Redesigning a nanobody against a DUF192 domain-containing protein

The nanobody covers a patch of strands, loops and a short stretch of helix on its target, a DUF192 domain-containing protein from Betaproteobacteria. This surface mixes aromatic and charged side chains.

Target sequence: MHKNAIKWHKMNKFLGINWIAGFLCTLVFATHNGNLIADPLLTYPIIINGMKLRVEVANEPETRAKGLMNRSVLANDRGMIFVFPSETRFSIWMKNTPIDLTVIFANKYGRIINIEHMTRNTLESHSPASPAMFAIEVSQESLIAKNAKPGDLIWGLEHVPSARN

Starting nanobody: EVQLVESGGGLVQPGGSLTLSCAASGFSLRGRAMAWYRQAPGKKRELVAGIDDEGNTQYMDSVKGRFTISRDNAKNSVYLQMNSLRAEDTAVYYCATWDALAKVSPLVWGQGTLVTVSS

Predicted starting complex, target first:
Amino acid sequence: MHKNAIKWHKMNKFLGINWIAGFLCTLVFATHNGNLIADPLLTYPIIINGMKLRVEVANEPETRAKGLMNRSVLANDRGMIFVFPSETRFSIWMKNTPIDLTVIFANKYGRIINIEHMTRNTLESHSPASPAMFAIEVSQESLIAKNAKPGDLIWGLEHVPSARN
Amino acid sequence: EVQLVESGGGLVQPGGSLTLSCAASGFSLRGRAMAWYRQAPGKKRELVAGIDDEGNTQYMDSVKGRFTISRDNAKNSVYLQMNSLRAEDTAVYYCATWDALAKVSPLVWGQGTLVTVSS
């Protein structure tokens, strides 16, 4: 009866363990200068509506403030996840964001609250319909943007770094 | 004590004018974006007008040319001048603010002020 839970834990343990080993190999070549800012290519896998997405994480006030501003390209299998320390209400907008995005708001359990399509460089504020702990931005052209719906559960959030503030 | 307070709502005849005000207390509007939203009974809240920290504005199509959003940072206030009012403009009007330098920012709402356009 716990077969799926055991598979899920083994997959997460495998990713965590191999992440450390793979990370060390990658970092040895990328960090020979020692004190440089972390590689911006660090991403975590999540699953939305059965589709895999690799997300950059914005889990601090500074990274949430920057988001995907000034990005001219976002691949359809890539995104950004905004993480808060608890469920709250917040605004997201498209100022200085020259690509069309879809935002997916989710509660602390990873269940989708609402989804909004956002036009590049607009000043309209987009917000979760109820307090959310996560917002995931994807390309508006992605299959996730076309198929995700309220009530879907997002898998893999336990491996996404949490927010302290 | 951080709050937004709307004022200036009321009953007005079609074709009339109103000015809504939104005053911030406990924080400064400098560096913040402001917007007016409205919600009619049984309808979803919708953006009416927005203004960023640089003065750039955006309006919903049905109010363009009739409504003007403005800000006065020295008075810590934002305004919505509403001209040529129509019955369809009847709603509770809310102001909201967020950090204009941030992609994602906490959102602060006012309590709302009622505008009724009735002949």

Residues are numbered sequentially along each chain, without an antibody numbering scheme. The binder's CDR3 runs along target Phe90 to Trp93 and reaches the helix at Arg64 and Ala65, while CDR2 meets target Lys95 and Leu123.

Every structure here, and every gain or loss in binding, is a computational estimate rather than a measurement. Each round mutates the working design, the best nanobody so far, and is judged against it. Only improvements are carried forward.

1. S105P and L107N alter a serine whose backbone bonds to target Ser91 and a leucine resting on target Phe90 and Ser91. The predicted effect on binding is strongly unfavorable. No reliable pose emerges. Proline lacks an amide hydrogen and may disrupt the backbone pairing, though losing the leucine could also matter.

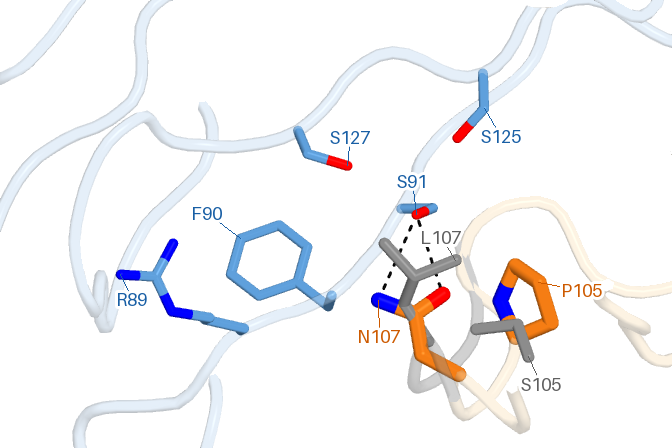
S105P and L107N near target Phe90 and Ser91, with old side chains gray, new ones orange and target residues blue. Only one of the repeated predictions is pictured each time, with dashes for its possible hydrogen bonds; only those that persist from model to model count as bonds in the text.

2. A33K and S105L replace a CDR1 alanine lying against target Trp93 and the serine paired with target Ser91. Should they be adopted, the target is expected to be held more weakly. The new contacts are uncertain, but either larger side chain might crowd the area around Trp93.

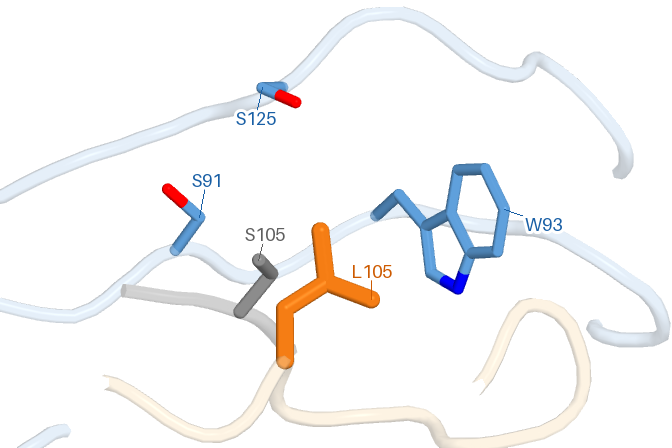
S105L with target Ser91, Trp93 and Ser125.

3. A102M and V104T change an alanine touching target Ala65 and Trp93, and a valine nestled among target Arg64, Phe82, Phe84, Phe90 and Ile92. The variant shows a computed loss in affinity. It cannot be placed with confidence. Threonine's hydroxyl may suit that largely nonpolar pocket poorly, or methionine may be too bulky.

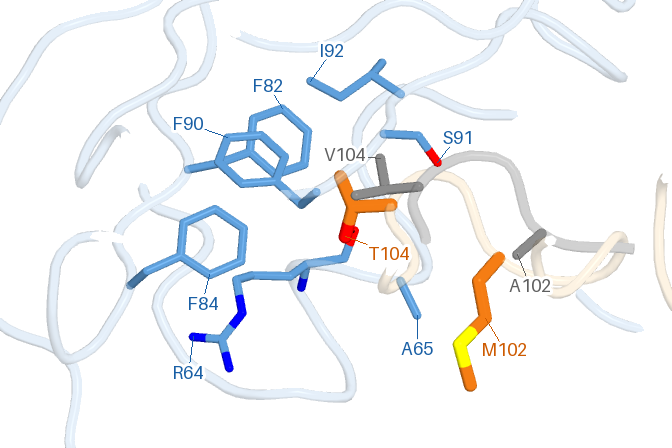
A102M and V104T with target Arg64, Ala65, Phe82 and Phe84.

4. D99F replaces a CDR3 aspartate that only grazes target Trp93. Evaluated for binding, it draws an unfavorable prediction. There is no dependable pose, and the aspartate's scant contact does not explain the loss.

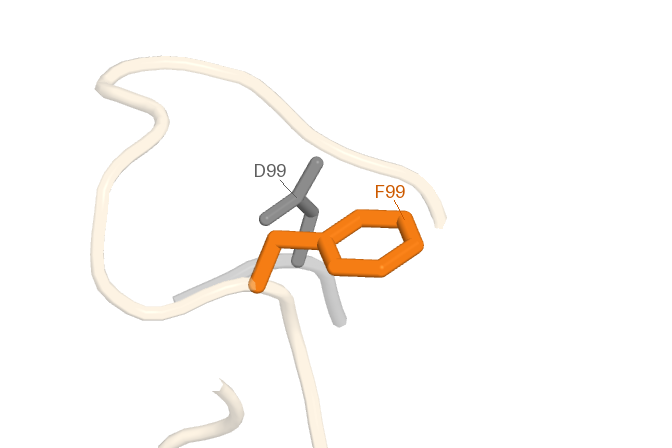
D99F, with no target residue close enough to be drawn.

5. K103L removes a lysine that forms a salt bridge with target Glu137 and hydrogen-bonds to the backbone of target Trp93, while P106K replaces a proline brushing target Arg89 and Phe90. With both adopted, the modelled hold is far weaker. The binding geometry is unresolved, but leucine cannot supply the lysine's charge, a plausible part of the cost.

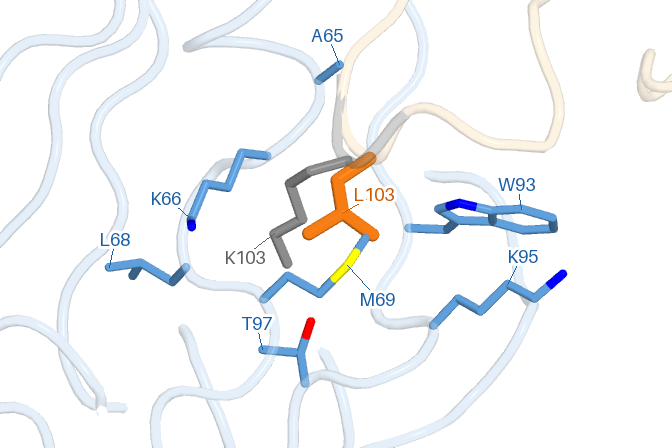
K103L with target Ala65, Met69, Trp93 and Thr97.

6. P106Y changes only that proline, at the fringe of target Arg89 and Phe90. Against the target, it brings a predicted gain in affinity. Tyr106 lies against target Phe84 and Thr88, and its ring probably covers surface that proline cannot reach. P106Y enters the working design.

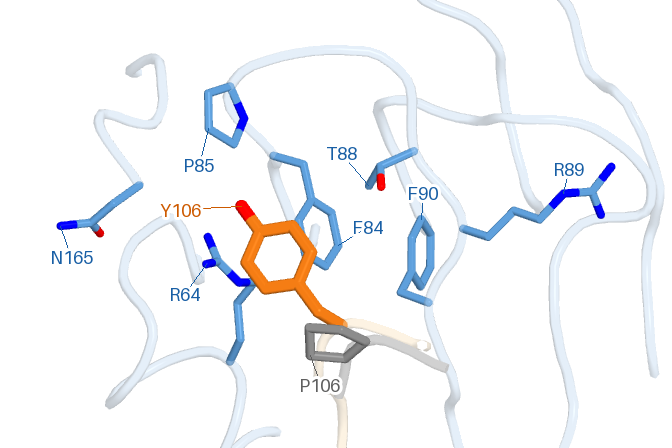
P106Y with target Phe84, Thr88, Arg89 and Phe90.

7. W98G removes a ring resting on target Ser91, Trp93 and Ser125, and K103R changes the partner of target Glu137. The computed call on binding is strongly unfavorable. No convincing pose is found. Glycine likely leaves a gap and loosens CDR3, while arginine may fit poorly despite keeping the charge.

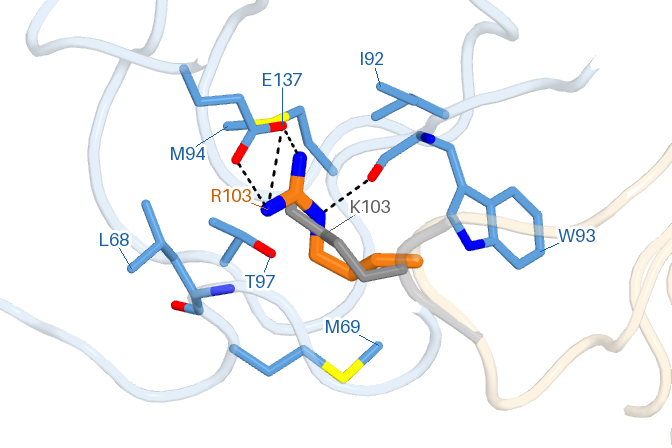
K103R with target Met69, Trp93, Thr97 and Glu137.

8. R30S changes a CDR1 arginine with no lasting target contact, and Q58V a CDR2 glutamine that hydrogen-bonds to the backbone of target Leu123 and Glu124. Should both be adopted, the target is predicted to be held far more tightly. Val58 packs against those same residues, while Ser30 finds no steady partner. Compact nonpolar packing may suit this target loop, although neither mutation is tested alone. Both join P106Y in the working design.

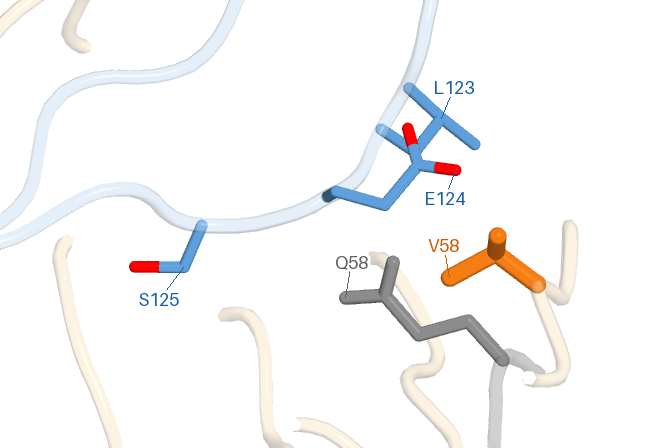
Q58V with target Leu123, Glu124 and Ser125.

9. Y106T shrinks the side chain covering target Phe84 and Thr88. This variant gives a modelled loss in affinity. Thr106 still touches Phe84 but not Thr88, suggesting that the tyrosine's broad ring is useful because it spans both.

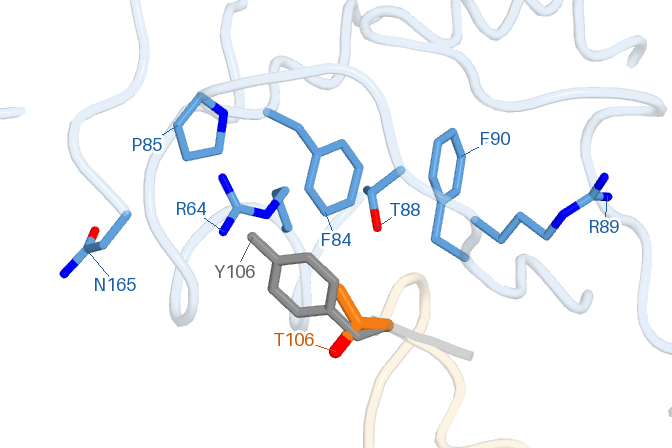
Y106T with target Phe84, Pro85 and Thr88.

10. D52Y and A102Q replace an aspartate that touches target Trp93 and pairs with target Lys95, and the alanine beside target Ala65. The binding prediction is strongly unfavorable. The variant has no trustworthy placement, though the lost charge or added bulk at either site could be responsible.

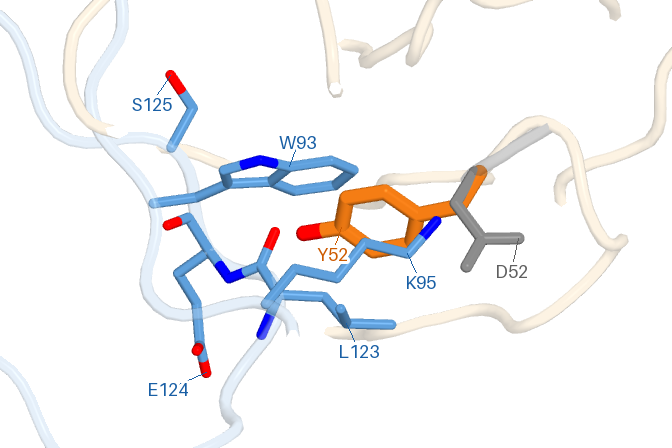
D52Y laid onto the earlier design's pose, with target Trp93, Lys95 and Leu123.

11. L101N and S105R change a binder leucine that skims target Ala65 and Met69, and the serine paired with target Ser91. If they are adopted, the expected hold is far weaker. The nanobody sits differently, with Asn101 hydrogen-bonding to target Lys95. Arg105 keeps the backbone bond, adds hydrogen bonds to target Ser91 and Ser125, and leans on target Trp93. These contacts may come at the expense of a better overall fit.

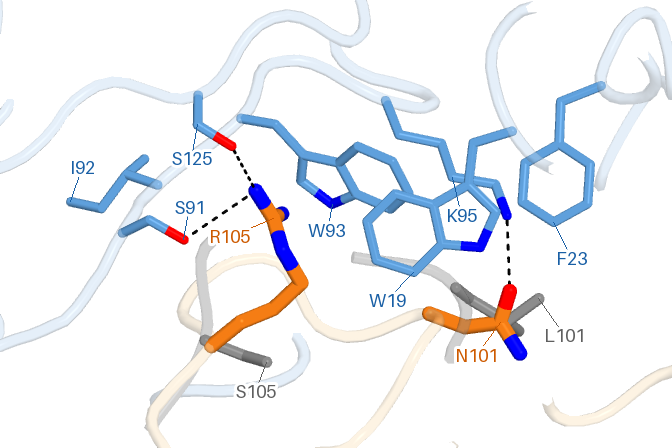
L101N and S105R with target Ser91, Trp93, Lys95 and Ser125, the old binder laid onto the new pose.

12. K103Y and Y106V replace the lysine that meets target Gly67, Met69, Thr97 and Glu137, and the tyrosine over target Phe84 and Thr88. The result is a large computed loss in affinity. Tyr103 adds packing with target Phe82 and Ile92 but trades the Glu137 salt bridge for a hydrogen bond, and Val106 misses Thr88. Either change could contribute.

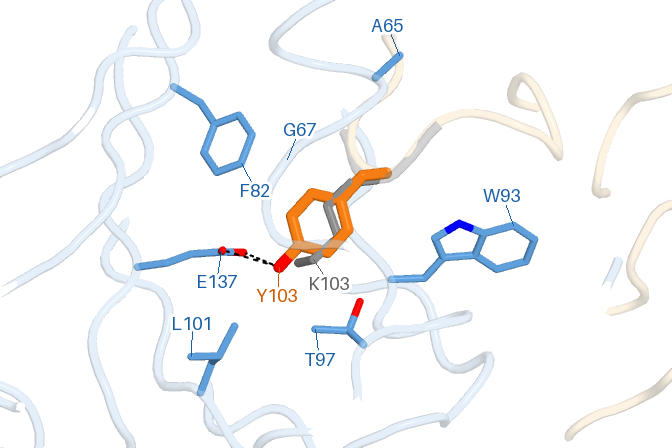
K103Y with target Phe82, Trp93, Thr97 and Glu137.

13. W98H and V104Y alter the tryptophan against target Ser91, Trp93 and Ser125, and the valine among target Arg64, Phe82, Phe84 and Ile92. Assessed for binding, the pair is predicted to be strongly unfavorable. No clear bound arrangement results. Tyrosine may overfill the valine's pocket, and histidine offers less surface than tryptophan.

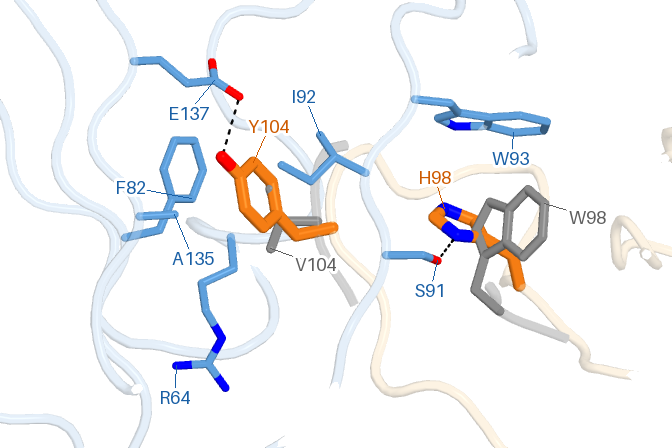
W98H and V104Y with target Arg64, Phe82, Ile92 and Trp93.

14. K103Y, now alone, replaces the lysine paired with target Glu137. Should it be adopted, the target is expected to be held far more weakly. Tyr103 retains the backbone bonds to target Ala65 and Trp93, packs more widely and hydrogen-bonds to Glu137. Extra packing apparently cannot substitute for a slender, positively charged side chain here.

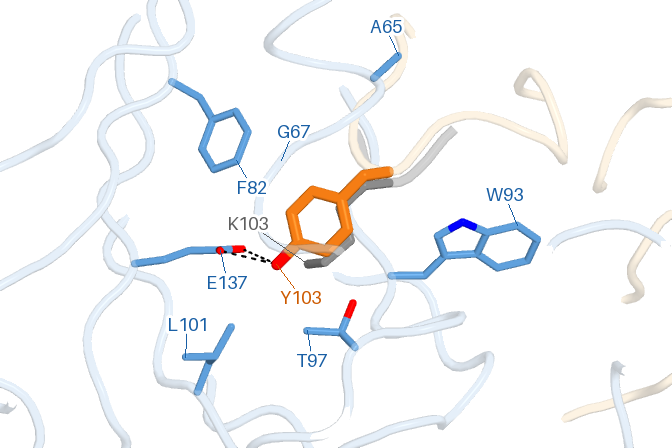
K103Y with target Ala65, Phe82, Trp93 and Glu137.

15. W98R and K103N exchange the tryptophan beside target Trp93 and the lysine reaching target Glu137. The variant shows a large predicted drop in affinity. Its contacts cannot be assigned reliably. Asparagine is neutral and probably too short to reach Glu137, and arginine may mimic the tryptophan's packing poorly.

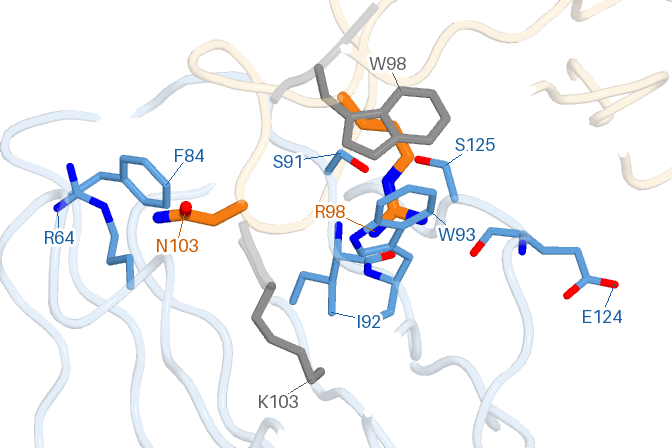
W98R and K103N laid onto the earlier design's pose, with target Ser91, Trp93 and Ser125.

16. D52Q neutralizes the aspartate that rests on target Trp93 and forms a salt bridge with target Lys95. The modelled effect on binding is strongly unfavorable. Gln52 still touches Trp93, but its salt bridge is gone, as is the one from binder Asp53. Binder Leu47 also loses target Glu124, and binder Val58 loses target Leu123. The aspartate seems to help seat this whole side of the nanobody.

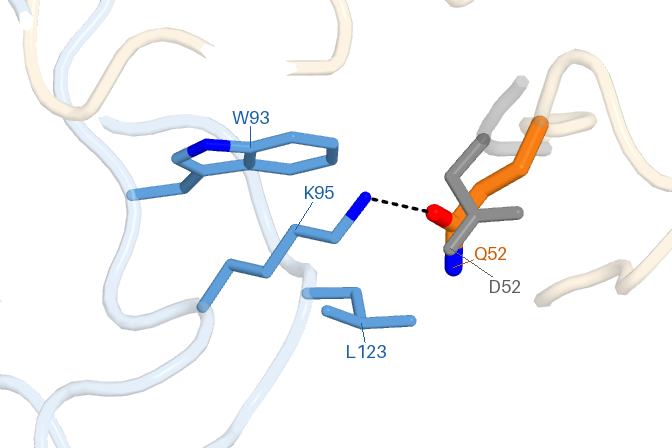
D52Q with target Trp93, Lys95 and Leu123.

17. V104L and Y106M change the valine enclosed by target Arg64, Phe82, Phe84 and Ile92, and the tyrosine spanning target Phe84 and Thr88. With both adopted, the predicted hold is far weaker. Leu104 adds contact with target Phe90, while Met106 lacks the one with Thr88. Packing shifts around binder Asp52, Val58 and Lys103, and binder Leu107 loses its backbone bond to target Arg89. The pair may nudge CDR3 out of its preferred position.

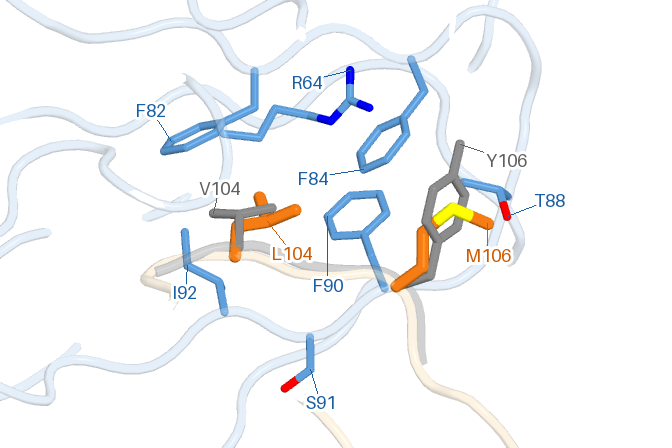
V104L and Y106M with target Phe82, Phe84, Thr88 and Phe90.

The best design is the one from round 8, carrying R30S, Q58V and P106Y. It is predicted to bind far better than the starting nanobody, with moderate confidence in its modelled interface.

Final nanobody: EVQLVESGGGLVQPGGSLTLSCAASGFSLSGRAMAWYRQAPGKKRELVAGIDDEGNTVYMDSVKGRFTISRDNAKNSVYLQMNSLRAEDTAVYYCATWDALAKVSYLVWGQGTLVTVSS

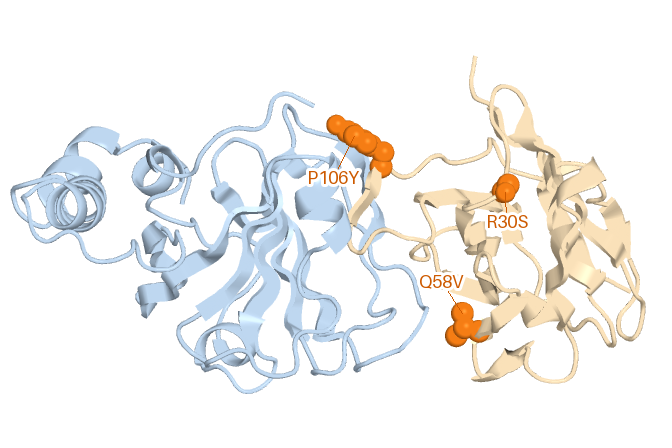
The final complex, with the target pale blue, the binder pale orange and the side chains of R30S, Q58V and P106Y as orange spheres.

Against this target, the predictions favor a CDR3 whose backbone pairs with target Ser91 and Arg89 through binder Ser105 and Leu107. They favor lysine at binder position 103 to meet target Glu137, and tyrosine at 106 to span target Phe84 and Thr88. In CDR2, they favor aspartate at 52, which joins Asp53 in pairing with target Lys95. Single mutations support the choices at 52, 103 and 106.

Evidence from paired mutations is less direct. It points to a compact valine at binder position 104 in the pocket by target Phe82, a broad tryptophan at 98 beside target Trp93, and valine at 58 against target Leu123 and Glu124, together with serine at 30.

The predictions argue against removing the binder's charges at 52 and 103, shrinking Tyr106 or placing phenylalanine at 99. More tentatively, they discourage proline at 105 and added bulk at 33, 102, 104 or 105. Extra contacts bring no predicted benefit here when they come with a lost salt bridge or a disturbed pose.